# Side-chain preferences of a minibinder against adenosylcobinamide kinase

The surface that this binder covers on adenosylcobinamide kinase from Bacillales is largely helical, with hydrophobic side chains lying among charged and polar ones. The binder is a helical miniprotein of 63 residues.

Target sequence: MPLVFITGGVRSGKSHFAEQAAIQYYQTQPSTEKRLMYIASGIALDDEMKKRIDRHQADRLAQPMQWITVEAPYNIAPVFETLKDGDVVLWDCVTTWLTNAFYEGYESGAPCLTKPGCLASKLHTVKQAILSLLTKNVTLLVVSNELFDEPPYQSEEVELYRRTLGQFHQWFVVMAQEAFEMNYGILKRWK

Starting binder sequence: MTKEEAKKIVKAIAKASGKTEKEFVEYFLEAAEEVKDKGYLDPFDQMLLNAFKKLYEEDLKDQ

Co-folded model of the target and the binder:
Amino acid sequence: MPLVFITGGVRSGKSHFAEQAAIQYYQTQPSTEKRLMYIASGIALDDEMKKRIDRHQADRLAQPMQWITVEAPYNIAPVFETLKDGDVVLWDCVTTWLTNAFYEGYESGAPCLTKPGCLASKLHTVKQAILSLLTKNVTLLVVSNELFDEPPYQSEEVELYRRTLGQFHQWFVVMAQEAFEMNYGILKRWK
Amino acid sequence: MTKEEAKKIVKAIAKASGKTEKEFVEYFLEAAEEVKDKGYLDPFDQMLLNAFKKLYEEDLKDQ
């Protein structure tokens, strides 16, 4: 049951690499009920993020392969629970999902990052859903971003985010069959 | 997590990675203890660590 982890910097080519890898897994899948799925975790929190989300969607719709696109900015585990034998799934991306998880409840004044146990519960739910897929004939490709350099002075919030993302990336590297790092268009196979 | 659940997970990952169950669990235990020694292991990973360590001690270490 392939779990493939792909990380890299901005404009590294990682999304394109992951899309091509997903297509290759899909084309070699023998199941007659196979699907090629894209799970988008992006939320348009500002105009720049909206432009990025819209561009990615337009690029997928222009491809010759027929992707089934699912929007899952928060509750990705229910989407994983709908997956069935033969599915090839690209989740884009972990970093965006984690940001959404951190700030869920922000507009109501009670973001998850300030609630005891809230983030741990969200991580538990997603990790357990991914582990349950390992016993199915499902191919899951997961895209994430490398951490960026921070200003010299860092808040407790930024430190928590960096630590949480780093540990989640390490978890993916441990659990994945294959792990790749892309920087400046250069592919590095970690496993 | 039960030992039976842990064994199913370990078996699936080891098979997919071309590793024995012992090899995968040893790899996981080393990685998780390193993270824990640096001061923080999230509760889910602590649950996996506990379950995989029990599986290792009871079933795998003497292979």

The structures and the effect of each sequence change are all inferred by computation, not measured. Each design makes one substitution in the running best, initially the starting binder, and only substitutions predicted to improve binding are carried forward.

## The hydrophobic patch and its margins

F28I, applied to helix 2 of the starting binder, yields a far looser predicted binder and is set aside. Binder Phe28 rests against target Val174 and Met175, whereas the isoleucine variant cannot be placed reliably on the target. A shorter, β-branched side chain probably fails to fill the space that the aromatic ring occupies.

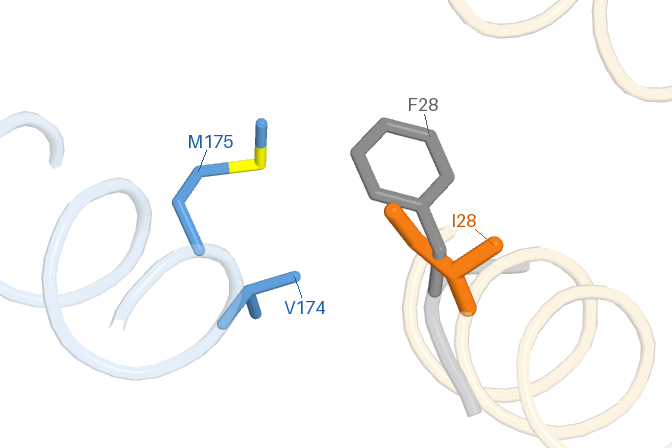
F28I beside target Val174 and Met175, with the old side chain in gray, the new one in orange and target residues in blue. Throughout, dashed lines are the polar contacts of just the one model drawn; the discussion ignores those that don't recur across predictions.

According to the prediction, A12K in helix 1 likely has little effect on binding, so alanine stays. Both alanine and lysine touch target Leu134. Lysine's long aliphatic stem can plausibly supply the same nonpolar contact while its charge remains in solvent.

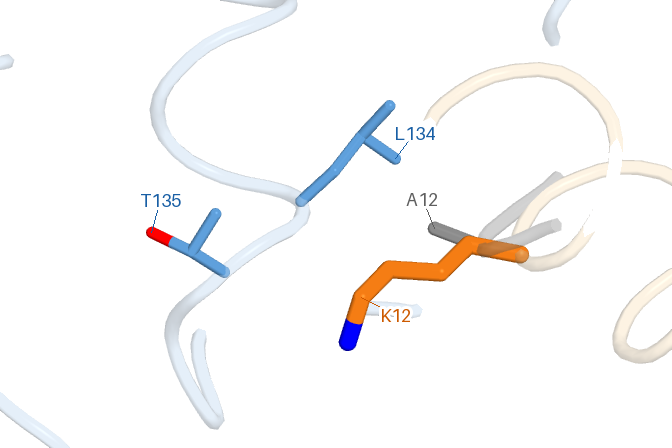
A12K with target Leu134 and Thr135.

Taken alone, the I13F variant is expected to bind far less tightly than the running best and is dropped. Binder Ile13, in helix 1, also lies against target Leu134, but with phenylalanine no dependable complex emerges. This position appears more confined than its neighbor, perhaps leaving too little room for a rigid ring.

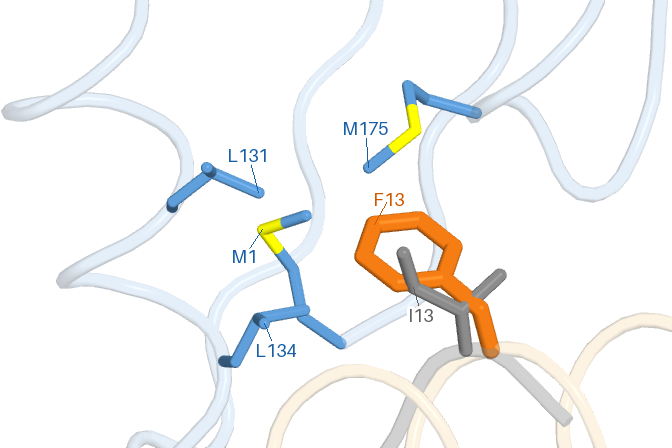
I13F among target Met1, Leu131, Leu134 and Met175.

For P43V, the computed effect on binding is unfavorable, and proline is retained. Binder Pro43, at the start of helix 3, sits against target Ala120. Valine makes no lasting target contact, and the hydrogen bond from binder Asp45 to target Trp171 also disappears. Proline suits the first turn of a helix and may help position the residues that follow.

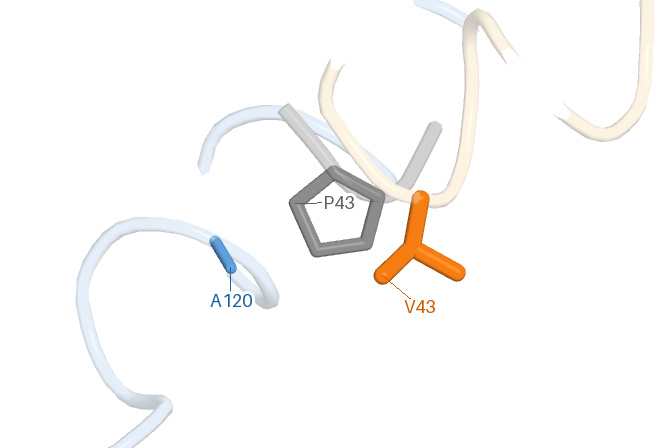
P43V next to target Ala120.

## The target backbone at Ala176 and the surface around Lys127

In the modelled complex, S17Q renders the binder far stickier toward the target, and this design becomes the running best. Serine, in binder helix 1, only grazes target Ala176 and Gln177. Glutamine hydrogen-bonds to the backbone of target Val174, Met175 and Ala176 and lies against Ala176, while binder Ala12 shifts from target Leu134 to Thr135. A target helix ends here, and helix ends leave backbone groups without partners. The longer amide side chain seems able to reach and satisfy them.

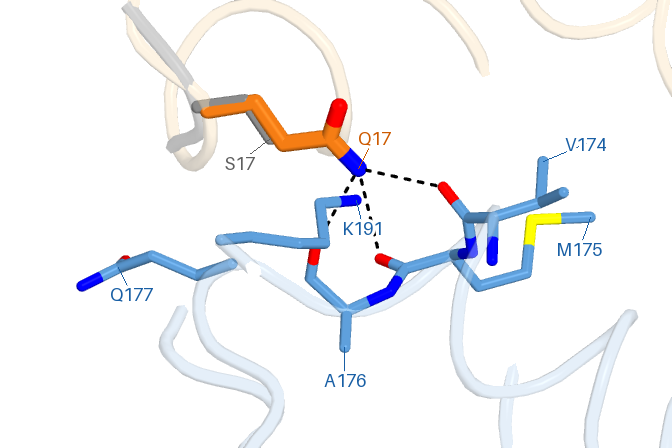
S17Q with target Val174, Met175, Ala176, Gln177 and Lys191.

If the binder takes on D45N, its predicted engagement with the target is severely impaired, so aspartate stays. Binder Asp45, in helix 3, forms a salt bridge with target Lys127 and a hydrogen bond with target Trp171. Asparagine manages only a hydrogen bond to the lysine, and binder Ala12 loses target Thr135. Since the two side chains are nearly the same size, the missing charge is the likeliest cause.

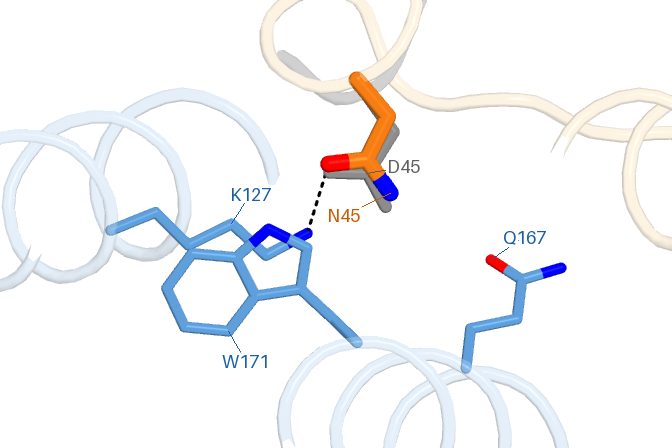
D45N facing target Lys127, Gln167 and Trp171.

Introducing F44R yields a much looser binder in the prediction, and the design is discarded. Binder Phe44, in helix 3, spreads across target His124, Lys127, Gln128 and Leu131. With arginine, the binding arrangement becomes uncertain. A flexible cation is probably a poor replacement for a flat ring so close to the target's positively charged Lys127.

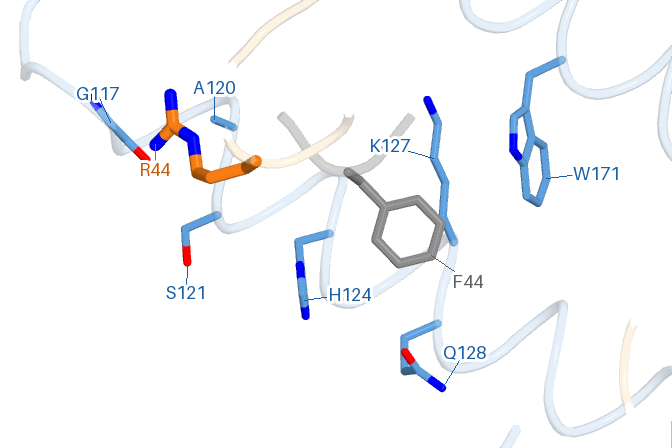
F44R laid onto the earlier design's pose, near target His124, Lys127, Gln128 and Trp171.

By the model's account, V25A likely leaves binding about where it is, and it is not carried forward. Neither side chain at this helix 2 position consistently touches the target. Binder Phe28 loses its contact with target Val174, which suggests that this particular contact is dispensable.

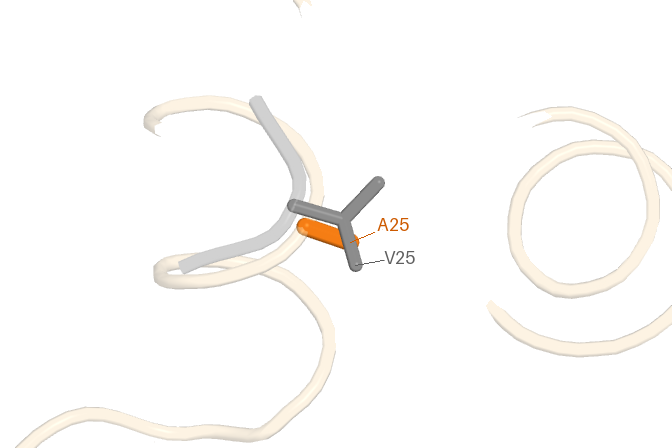
V25A on the binder, with no target residue close enough to be drawn.

On its own, Q17Y is predicted to bind less tightly than the running best, so glutamine remains. Tyrosine hydrogen-bonds to the backbone of target Met175 and Gln177, giving up the bonds to Val174 and Ala176, and rests on Ala176 and Gln177. Binder Ala16 now meets target Met1, and binder Tyr27 gains hydrogen bonds to target Lys191 and the Val174 backbone. However, binder Val35, Pro43 and Asp45 lose their respective links to target Gln167, Ala120 and Trp171. Accommodating the ring may tilt the binder, tightening one side of the interface at the other's expense.

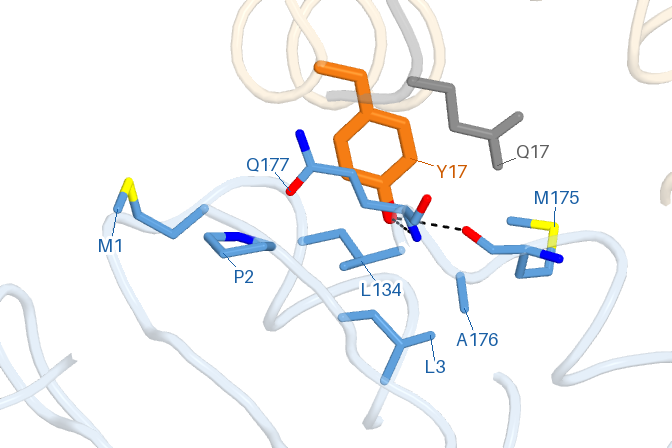
Q17Y among target Met1, Leu134, Met175, Ala176 and Gln177.

The predicted effect of F24L is strongly unfavorable for binding, and phenylalanine is kept. In the running best, binder Phe24 in helix 2 leans on target Val174, while leucine has no stable target contact. Binder Met47 picks up target His124, but binder Asp45 loses its bond to target Trp171. These changes in helix 3 suggest that the ring also helps set the arrangement of the binder's helices.

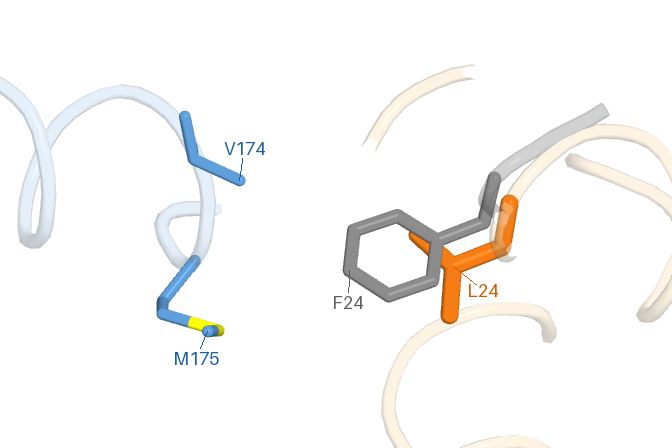
F24L beside target Val174 and Met175.

As modelled, D45Q makes the binder far less sticky toward the target and is rejected. Aspartate's pairing with target Lys127 and Trp171 gives way to a complex with no well-defined geometry. Both neutral amides thus fare badly despite their different lengths, strengthening the inference that negative charge matters here.

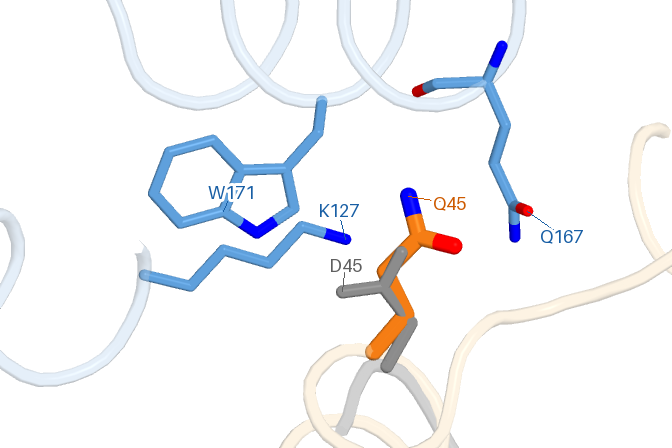
D45Q laid onto the earlier design's pose, with target Lys127, Gln167 and Trp171.

## Binder helices 2 and 3 and the target helices opposite

With D37K, the binder's engagement with the target is expected to be enhanced, and the substitution joins S17Q in the running best. Neither aspartate nor lysine at this helix 2 position holds a target contact, although the backbone of binder Ala31 gains a hydrogen bond to target Gln170. The charge reversal may act indirectly, but the contacts do not establish how.

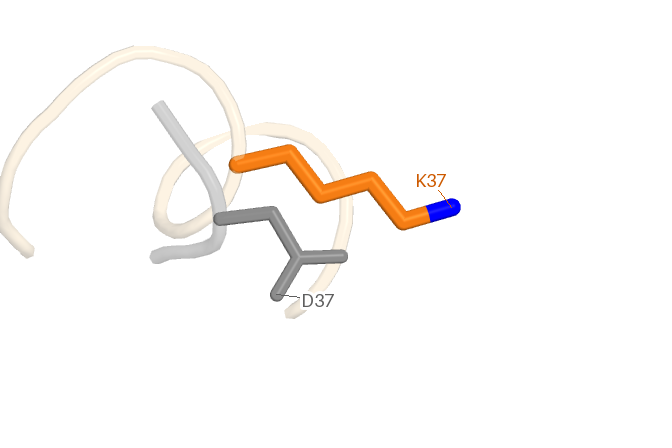
D37K on the binder, with no target residue near enough to show.

F44H, applied to this new running best, yields a binder of about equal predicted strength and is not adopted. Histidine keeps the contacts with target His124, Lys127 and Gln128, loses Leu131 and adds a hydrogen bond to Gln128. Binder Met47 gains target His124, while binder Phe28, Ala31 and Asp45 lose their respective links to target Val174, Gln170 and Trp171. Set against arginine, histidine suggests that an aromatic ring suits this site even when polar. The bond to target Trp171 also appears not to be essential in every setting.

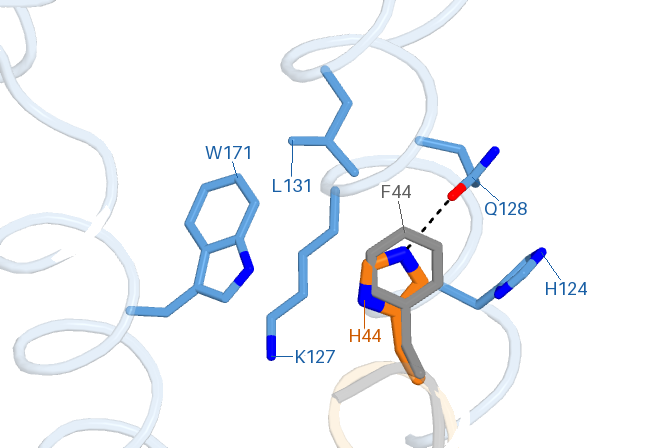
F44H against target His124, Lys127, Gln128, Leu131 and Trp171.

The prediction indicates that V35W likely enhances binding, and it is carried forward with S17Q/D37K. Valine, in binder helix 2, touches target Gln167 and Gln170. Tryptophan covers target Gln170, Trp171 and Val174 and hydrogen-bonds to Gln170. Binder Tyr40 also settles against target Gln167, although binder Phe24 loses target Val174 and binder Ala31 loses its bond to target Gln170. The indole, a broad nonpolar face with one hydrogen-bond donor, seems well matched to this mixed surface.

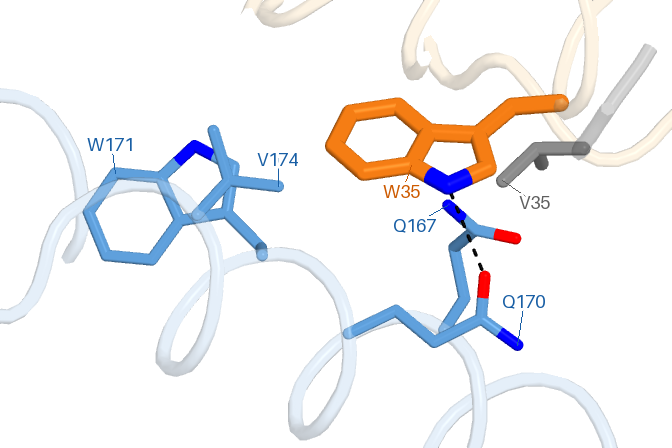
V35W with target Gln167, Gln170, Trp171 and Val174.

## The edges near target Met1, Arg163 and Lys191

In the computed complex, A16G leaves the binder about as sticky as before, and alanine is retained. Alanine, in helix 1, only brushes target Met1 and Gln177, and glycine still brushes the latter. The methyl group apparently contributes little to the interface.

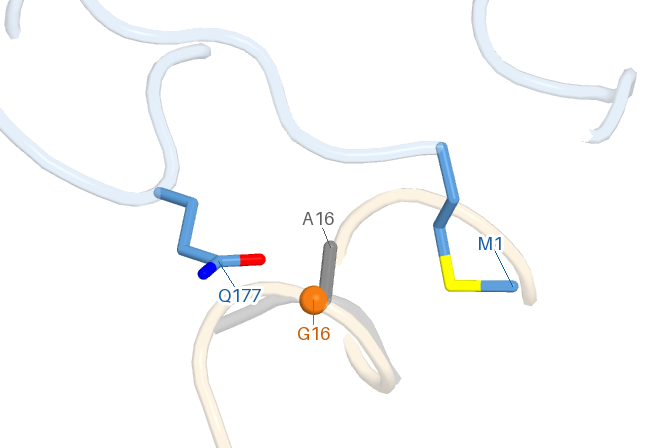
A16G near target Met1 and Gln177.

For Y40D, the predicted effect on binding is neutral, so the running best stands. Both residues, in the loop between binder helices 2 and 3, lie against target Arg163 and Gln167, and aspartate adds a salt bridge to Arg163. The new ion pair may merely offset the loss of the ring and the cost of drawing water away from the charges.

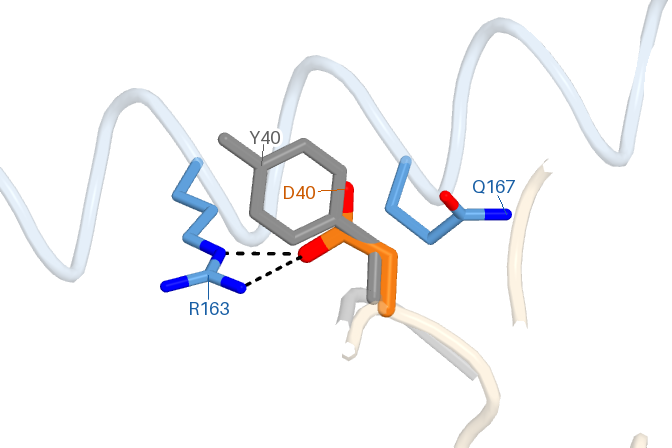
Y40D beside target Arg163 and Gln167.

If the binder takes on Y27M, its engagement is predicted to be preserved, and tyrosine stays. Either side chain reaches from helix 2 to target Val174. Nonpolar contact seems sufficient here, with no evident need for the ring or its hydroxyl.

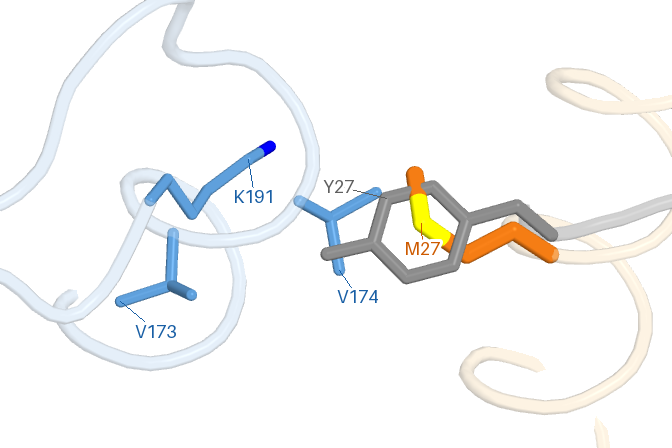
Y27M with target Val173, Val174 and Lys191.

Q17N yields a binder computed to be roughly equivalent to the running best, which keeps glutamine. Of the three backbone partners, the shorter asparagine retains only target Ala176, and it no longer nestles against that residue. It adds a hydrogen bond to target Lys191, and binder Ile13 gains contact with target Met175. These gains plausibly balance the losses.

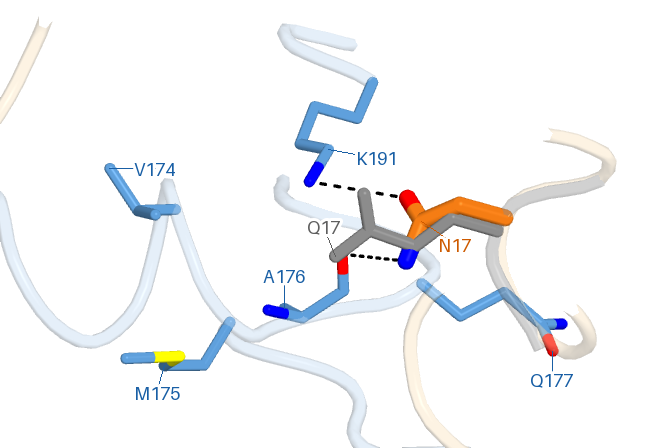
Q17N with target Val174, Met175, Ala176, Gln177 and Lys191.

## The interface as a whole

The best design of the series is S17Q/V35W/D37K. Its interface is modelled with confidence, and its predicted binding is far better than that of the starting binder.

Final binder sequence: MTKEEAKKIVKAIAKAQGKTEKEFVEYFLEAAEEWKKKGYLDPFDQMLLNAFKKLYEEDLKDQ

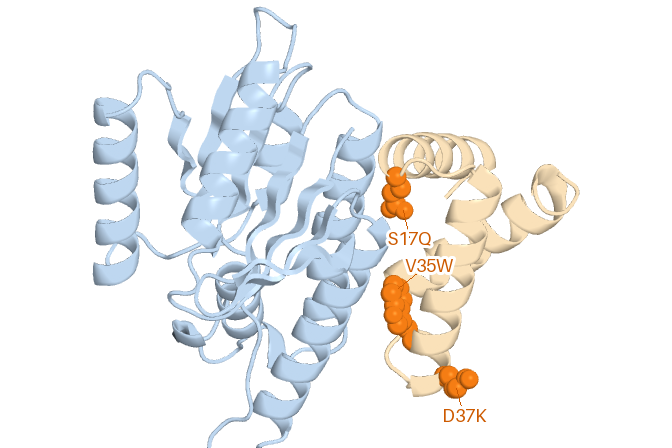
The final complex, with the target in pale blue, the binder in pale orange and the side chains that differ from the start as orange spheres.

The predictions favor a binder that combines two polar anchors with well-fitted hydrophobic contacts. One anchor is an amide at binder position 17, glutamine or asparagine, bonding to the target backbone around Ala176. The other is aspartate at position 45, which joins binder Asp42 in pairing with target Lys127.

Around these anchors, the favored binder residues are tryptophan at 35 over target Gln170, Trp171 and Val174, phenylalanine at 28 on target Met175, and phenylalanine or histidine at 44 along target His124, Lys127 and Gln128. Isoleucine is preferred at 13 against target Leu134, and proline at 43 against target Ala120. Binder Phe24 and Lys37 are also favored, although neither holds a target contact in the final complex. Binder Ile9 and Leu48 cover target Leu131 but are untested, while binder positions 12, 16, 25, 27 and 40 each tolerate the one alternative tried.

The predictions argue against a neutral amide at binder position 45, arginine at 44, phenylalanine at 13, valine at 43, serine or tyrosine at 17, and smaller aliphatic side chains in place of the rings at 24 and 28.